Designing a nanobody against a Desulfatibacillum OB-fold protein

The surface this nanobody covers is a stretch of beta strands and nearby loops, where hydrophobic side chains lie among charged ones. It belongs to a tRNA/helicase-type, nucleic acid binding OB-fold protein from Desulfatibacillum. Every structure and binding outcome here is computed, and none is measured.

Target sequence: MEPEVWEKGCMESDRIRWCEDGRYVKACGRVIIIHTPPTKSGKRVMFITLEDARGLFDVTVFENVSKRCAKIVLSQTVLVVEGVVNRFGLRGVSILARNIRASRRAND

Starting nanobody: EVQLVESGGGLVQAGGSLRLSCVASGITIDDHFLAWYRQPPGNERDWVATIVGEVTFYADSVKGRFTVSRDNAKNTLYLQMNSLEPEDTATYYCWDYDEGIWGQGTLVTVSS

Numbering runs sequentially along each chain and follows no antibody scheme. Each round makes a substitution in the nanobody and compares it with the baseline, the best design so far.

What is the likely effect of tryptophan in place of Phe33, in CDR1? Prediction: a gain in binding. Phenylalanine lies against the target's Val84, Leu96, Ala97 and Arg98. Tryptophan keeps these and reaches Gly83 too, so its broader ring probably covers this largely nonpolar patch more fully. Elsewhere, the binder's Asp60 gains packing and a backbone hydrogen bond with the target's Glu20, and the binder's Tyr97 replaces its Asp98 in packing against the target's Arg98. Trp33 joins the baseline.

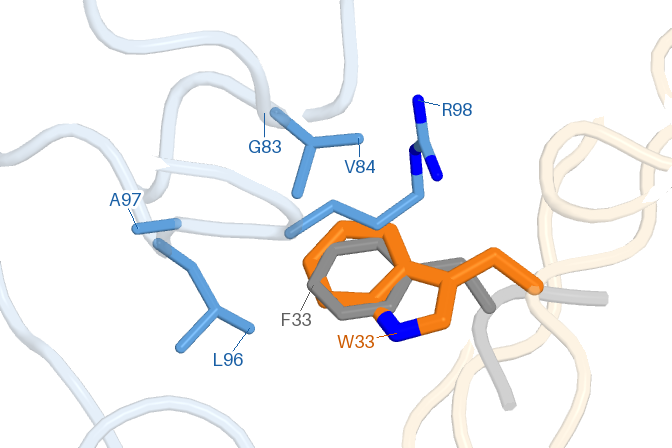
Tryptophan in place of Phe33, with the old side chain gray, the new one orange, and target residues Gly83, Val84, Leu96, Ala97 and Arg98 blue. Here and below, any dashes link polar atoms that lie close in one sampled model; only those that persist from model to model count as bonds in the text.

With asparagine in place of Tyr97, in CDR3, does binding go down? Prediction: yes, sharply. Tyrosine rests against the target's Tyr24 and Arg98, both good partners for an aromatic ring. The small amide offers no comparable face, which may be why the variant has no reliable bound position.

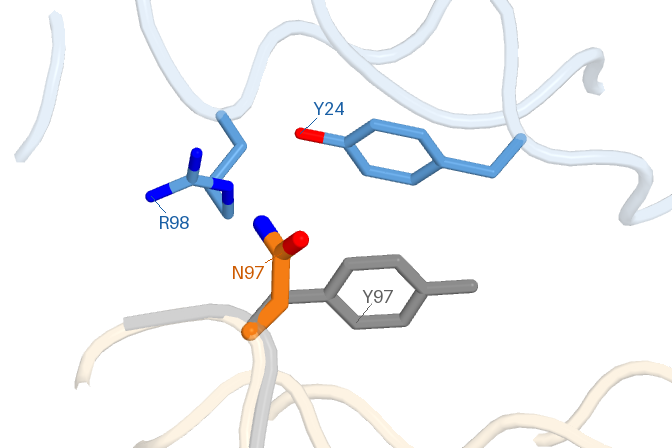
Asparagine in place of Tyr97, overlaid on the baseline pose, with target Tyr24 and Arg98.

Should leucine in place of Phe57, in CDR2, be avoided? Prediction: yes, binding drops steeply. Phenylalanine spans the target's Asp21, Gly22, Val84, Asn86 and Leu96, whereas the leucine variant cannot be placed with confidence. Leucine is also hydrophobic, so the ring's size and flatness seem to matter.

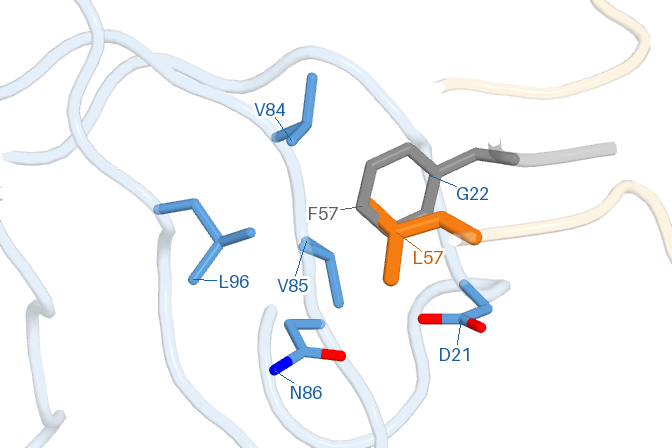
Leucine in place of Phe57, with target Asp21, Gly22, Val84, Val85, Asn86 and Leu96.

Compared with the baseline, does asparagine in place of Ala59, in CDR2, improve binding? Prediction: no, it declines greatly. Alanine only grazes the target's Glu20, and asparagine grazes both Glu20 and Arg23. Such faint contacts do not explain the loss, though a larger side chain may be hard to fit here.

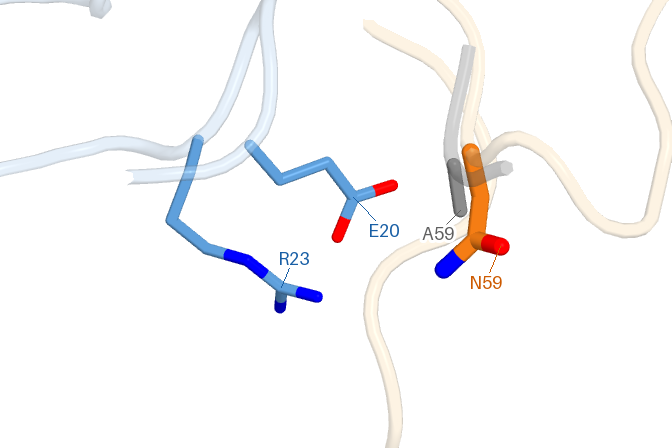
Asparagine in place of Ala59, with target Glu20 and Arg23.

What is the likely effect of alanine in place of Trp33? Prediction: a large loss in binding. A methyl group cannot cover the target surface that tryptophan occupies, from Gly83 and Val84 across to Leu96, Ala97 and Arg98. No dependable binding arrangement emerges, suggesting that this CDR1 ring is an anchor.

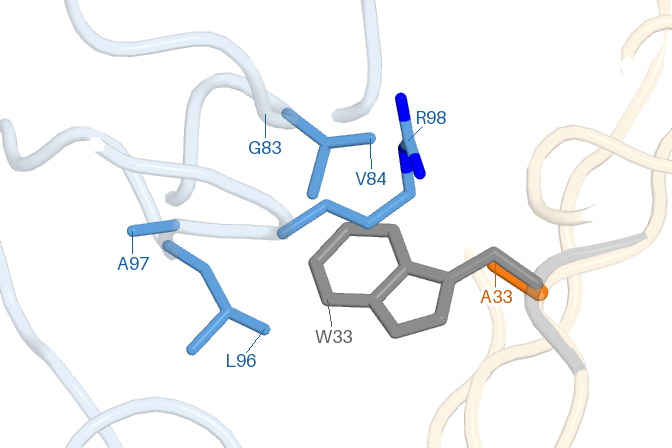
Alanine in place of Trp33, overlaid on the baseline pose, with target Gly83, Val84, Leu96, Ala97 and Arg98.

Does binding fall with tryptophan in place of Tyr58, in CDR2? Prediction: yes, a long way. Either ring merely brushes the target's Glu20 and Asp21, so the contacts give no explanation. The extra bulk might disturb the binder around neighbouring Phe57.

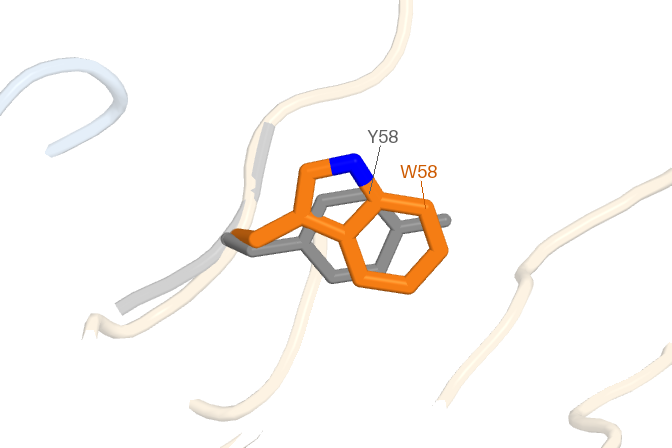
Tryptophan in place of Tyr58, with no target residue near enough to draw.

Is valine in place of Tyr97 a substitution to avoid? Prediction: yes, binding is much weaker. Valine is nonpolar but short and branched, and probably cannot bridge the target's Tyr24 and Arg98 as tyrosine does. The model of the complex becomes uncertain.

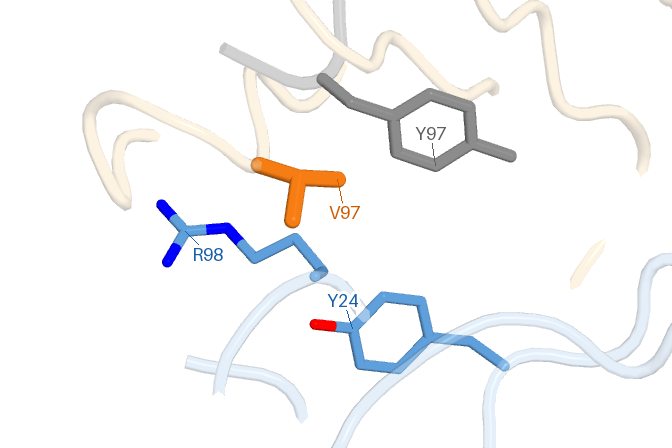
Valine in place of Tyr97, with target Tyr24 and Arg98.

Does aspartate in place of Tyr97 bind better than the baseline? Prediction: no, far worse. An acid could in principle pair with the target's Arg98, but no convincing docked structure results. Charge apparently cannot make up for the ring's packing on Tyr24 and Arg98.

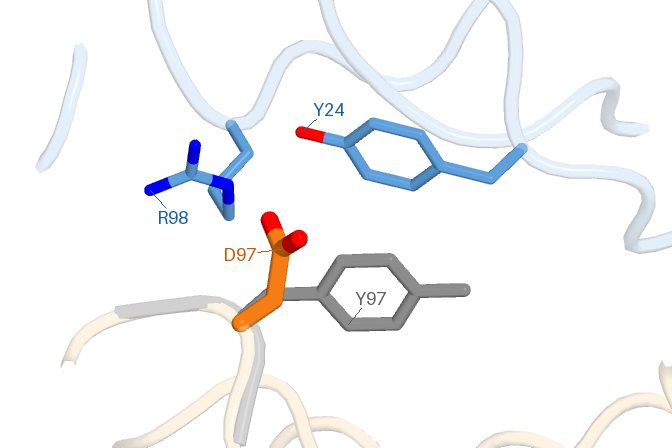
Aspartate in place of Tyr97, overlaid on the baseline pose, with target Tyr24 and Arg98.

What is glutamate in place of Phe57 likely to do? Prediction: weaken binding severely. It trades the ring for a negative charge at a site containing the target's nonpolar Val84 and Leu96 and acidic Asp21, and the binder's placement becomes unreliable. Repulsion may contribute, but the leucine result suggests that losing the ring is enough.

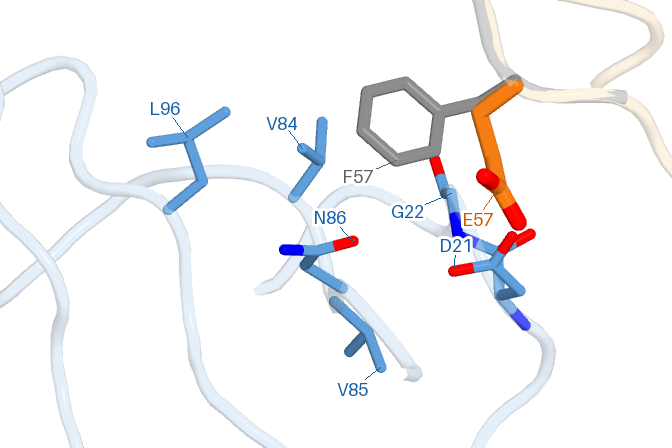
Glutamate in place of Phe57, overlaid on the baseline pose, with target Asp21, Gly22, Val84, Val85, Asn86 and Leu96.

With histidine in place of Ala59, does binding go down? Prediction: yes, substantially. Alanine's light touch on the target's Glu20 disappears, and histidine finds no lasting partner. The binder's adjacent Asp60 also loses its backbone hydrogen bond and packing with Glu20, although it escapes that residue's like charge. Together with asparagine, this suggests that position 59 has little room to spare.

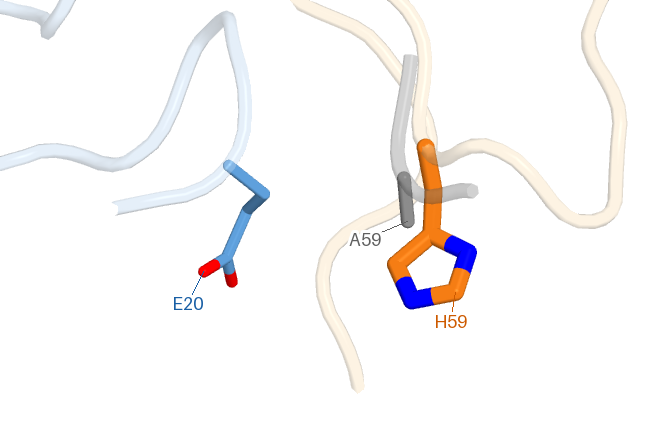
Histidine in place of Ala59, with target Glu20.

Should lysine in place of Tyr97 be avoided? Prediction: yes, it costs a great deal of binding. Lysine has length but no flat face for the target's Tyr24, and it would bring a positive charge toward Arg98. The bound position is again unresolved. With polar, nonpolar, acidic and basic replacements all faring poorly, the missing ring is the likeliest common cause.

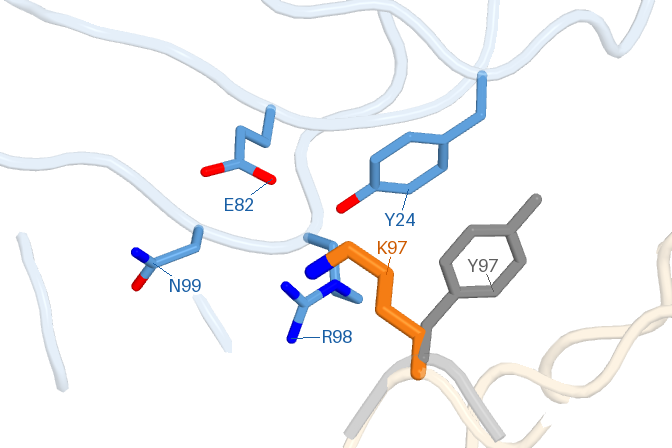
Lysine in place of Tyr97, overlaid on the baseline pose, with target Tyr24, Glu82, Arg98 and Asn99.

Set against the baseline, does glycine in place of Trp33 improve binding? Prediction: no, it declines heavily. Glycine leaves no side chain for the target patch around Val84 and Leu96, and no trustworthy complex is found. Added backbone flexibility may hurt, but lost packing would account for both this result and alanine's.

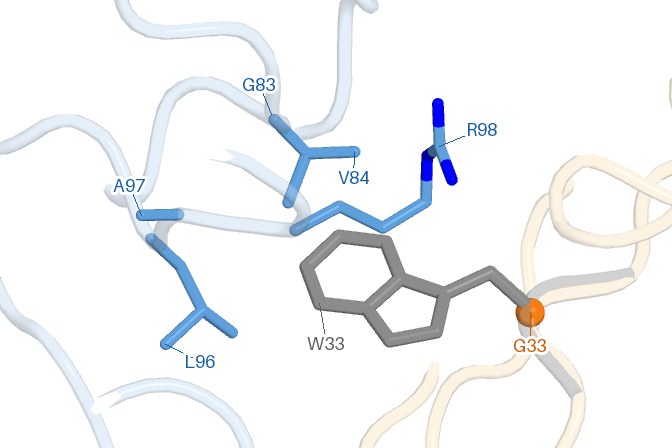
Glycine in place of Trp33, overlaid on the baseline pose, with target Gly83, Val84, Leu96, Ala97 and Arg98.

What is the likely effect of histidine in place of Tyr58? Prediction: a gain in binding. Histidine skims the target's Glu20 and Asp21 just as tyrosine does, so the contacts leave the gain unexplained. A smaller ring may sit more comfortably at this edge of the interface, which would also fit tryptophan's result. His58 is carried forward alongside Trp33.

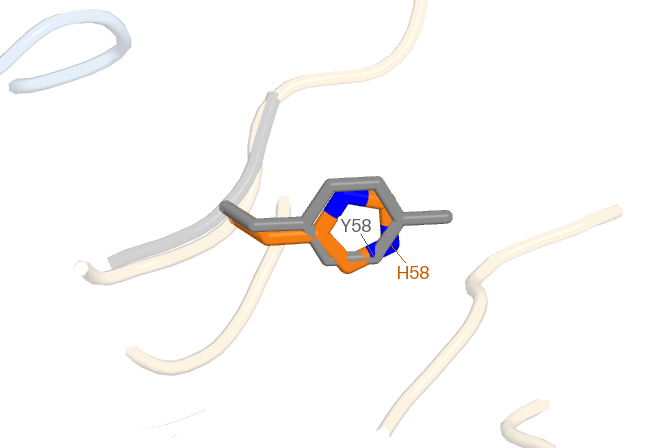
Histidine in place of Tyr58, with no target residue near enough to draw.

Does binding go down with isoleucine in place of Val55, in CDR2? Prediction: no, it goes up. Valine touches the target's Leu96 in the starting design but has no consistent contact in the present baseline. Isoleucine packs against the target's Phe62, its extra carbon plausibly supplying the reach to meet that hydrophobic ring. The baseline now includes Ile55.

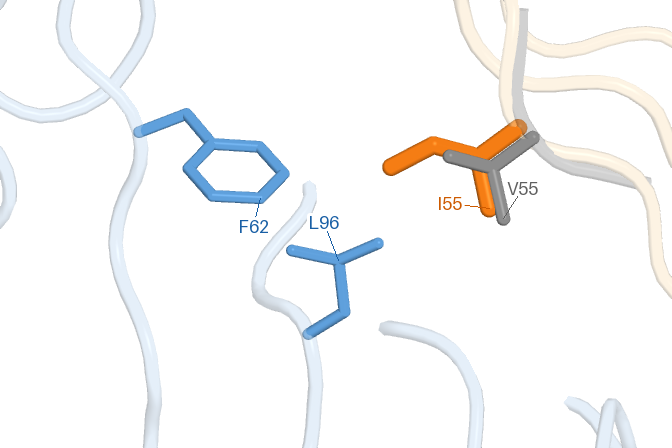
Isoleucine in place of Val55, with target Phe62 and Leu96.

Should arginine in place of Asp31, in CDR1, be avoided? Prediction: yes, binding drops. The aspartate has a backbone hydrogen bond to the target's Asn64 in the starting design, but at this stage neither it nor arginine holds a stable contact. Reversing the charge may have an indirect cost that the contacts do not reveal.

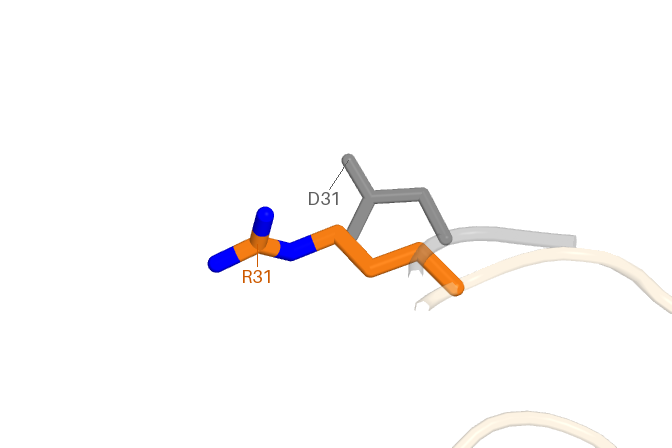
Arginine in place of Asp31, with no target residue near enough to draw.

Compared with the baseline, does glutamate in place of Gly53, in CDR2, improve binding? Prediction: no, it declines sharply. Glycine has no persistent target contact, while glutamate presses against the target's Phe62, so an added contact need not help. A charged group may suit that nonpolar ring poorly, or the loop may depend on glycine's backbone freedom.

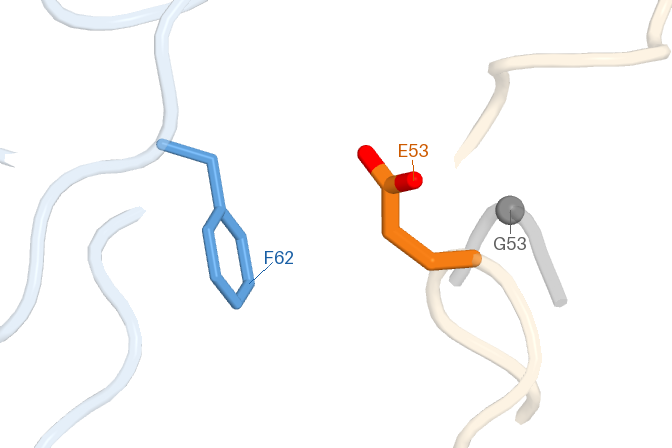
Glutamate in place of Gly53, with target Phe62.

What is the likely effect of tryptophan in place of Asp98, in CDR3? Prediction: a large loss in binding. In this baseline, the binder's Asp98 forms a salt bridge with the target's Arg98. Tryptophan removes the charge and adds bulk, and the variant cannot be docked with any certainty. Either change could be responsible.

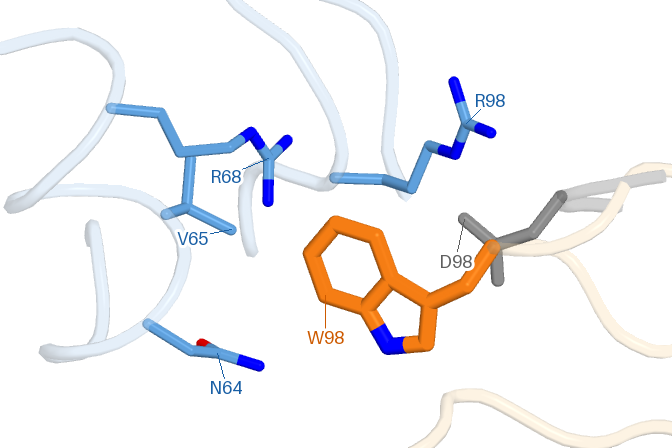
Tryptophan in place of Asp98, with target Asn64, Val65, Arg68 and Arg98.

With alanine in place of Val52, in CDR2, does binding go down? Prediction: no, it stays about level. Valine makes only glancing contact with the target's Leu96, and alanine makes none that lasts, so there seems to be little to lose. The baseline keeps Val52.

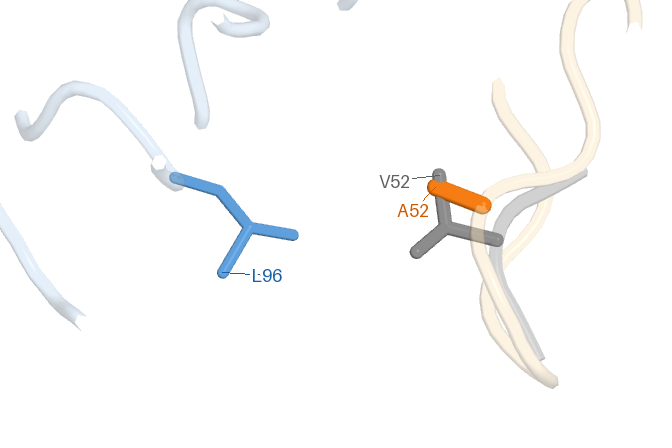
Alanine in place of Val52, with target Leu96.

Is asparagine in place of Phe57 best avoided? Prediction: yes, binding falls steeply. Phenylalanine now lies across the target's Asp21, Gly22, Val84 and Asn86. Asparagine could offer hydrogen bonds to the polar members of that group, yet no credible bound structure appears. As with leucine and glutamate, the broad ring is probably what is missing.

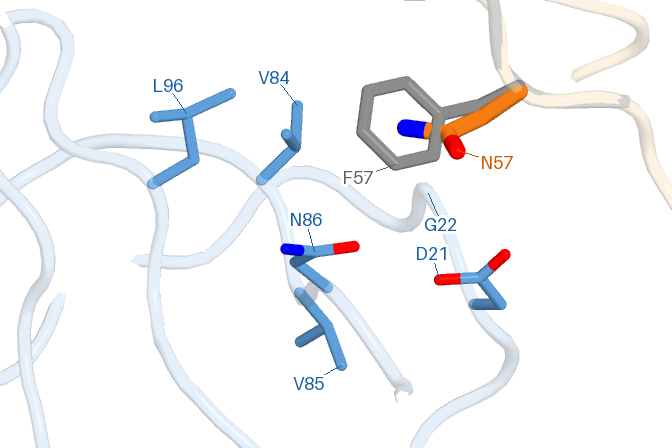
Asparagine in place of Phe57, overlaid on the baseline pose, with target Asp21, Gly22, Val84, Val85, Asn86 and Leu96.

The best design overall carries Trp33, Ile55 and His58. It is predicted to bind far better than the starting nanobody, and its interface is modelled with confidence.

Final nanobody: EVQLVESGGGLVQAGGSLRLSCVASGITIDDHWLAWYRQPPGNERDWVATIVGEITFHADSVKGRFTVSRDNAKNTLYLQMNSLEPEDTATYYCWDYDEGIWGQGTLVTVSS

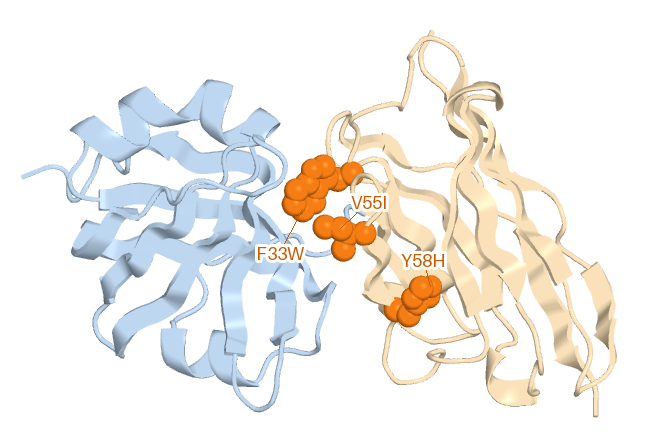
The final complex, with the target pale blue, the binder pale orange, and the side chains that differ from the start shown as orange spheres.

What does this target want from a binder? The predictions favor broad aromatic side chains laid across its strands. The binder's Trp33 covers Gly83, Val84, Leu96, Ala97 and Arg98, its Phe57 covers Asp21, Gly22, Val84 and Asn86, and its Tyr97 meets Tyr24 and Arg98. Every non-aromatic replacement tried at these positions brings a large predicted loss.

Around those rings, the predictions favor an acid at binder position 98 to pair with the target's Arg98, and hydrophobic isoleucine at 55 to reach the target's Phe62. The framework contributes in the model too, although it is untested by substitution: Tyr37 packs against the target's Glu4, Trp47 against Glu20, Gly22 and Arg23, and Asp60 makes a backbone hydrogen bond with Glu20 despite their like charges.

At the margins, the predictions favor histidine at binder position 58, alanine at 59, glycine at 53 and aspartate at 31, while 52 accepts valine or alanine. They argue against extra bulk at 53, 58, 59 or 98, against arginine at 31, and above all against giving up the rings at 33, 57 and 97.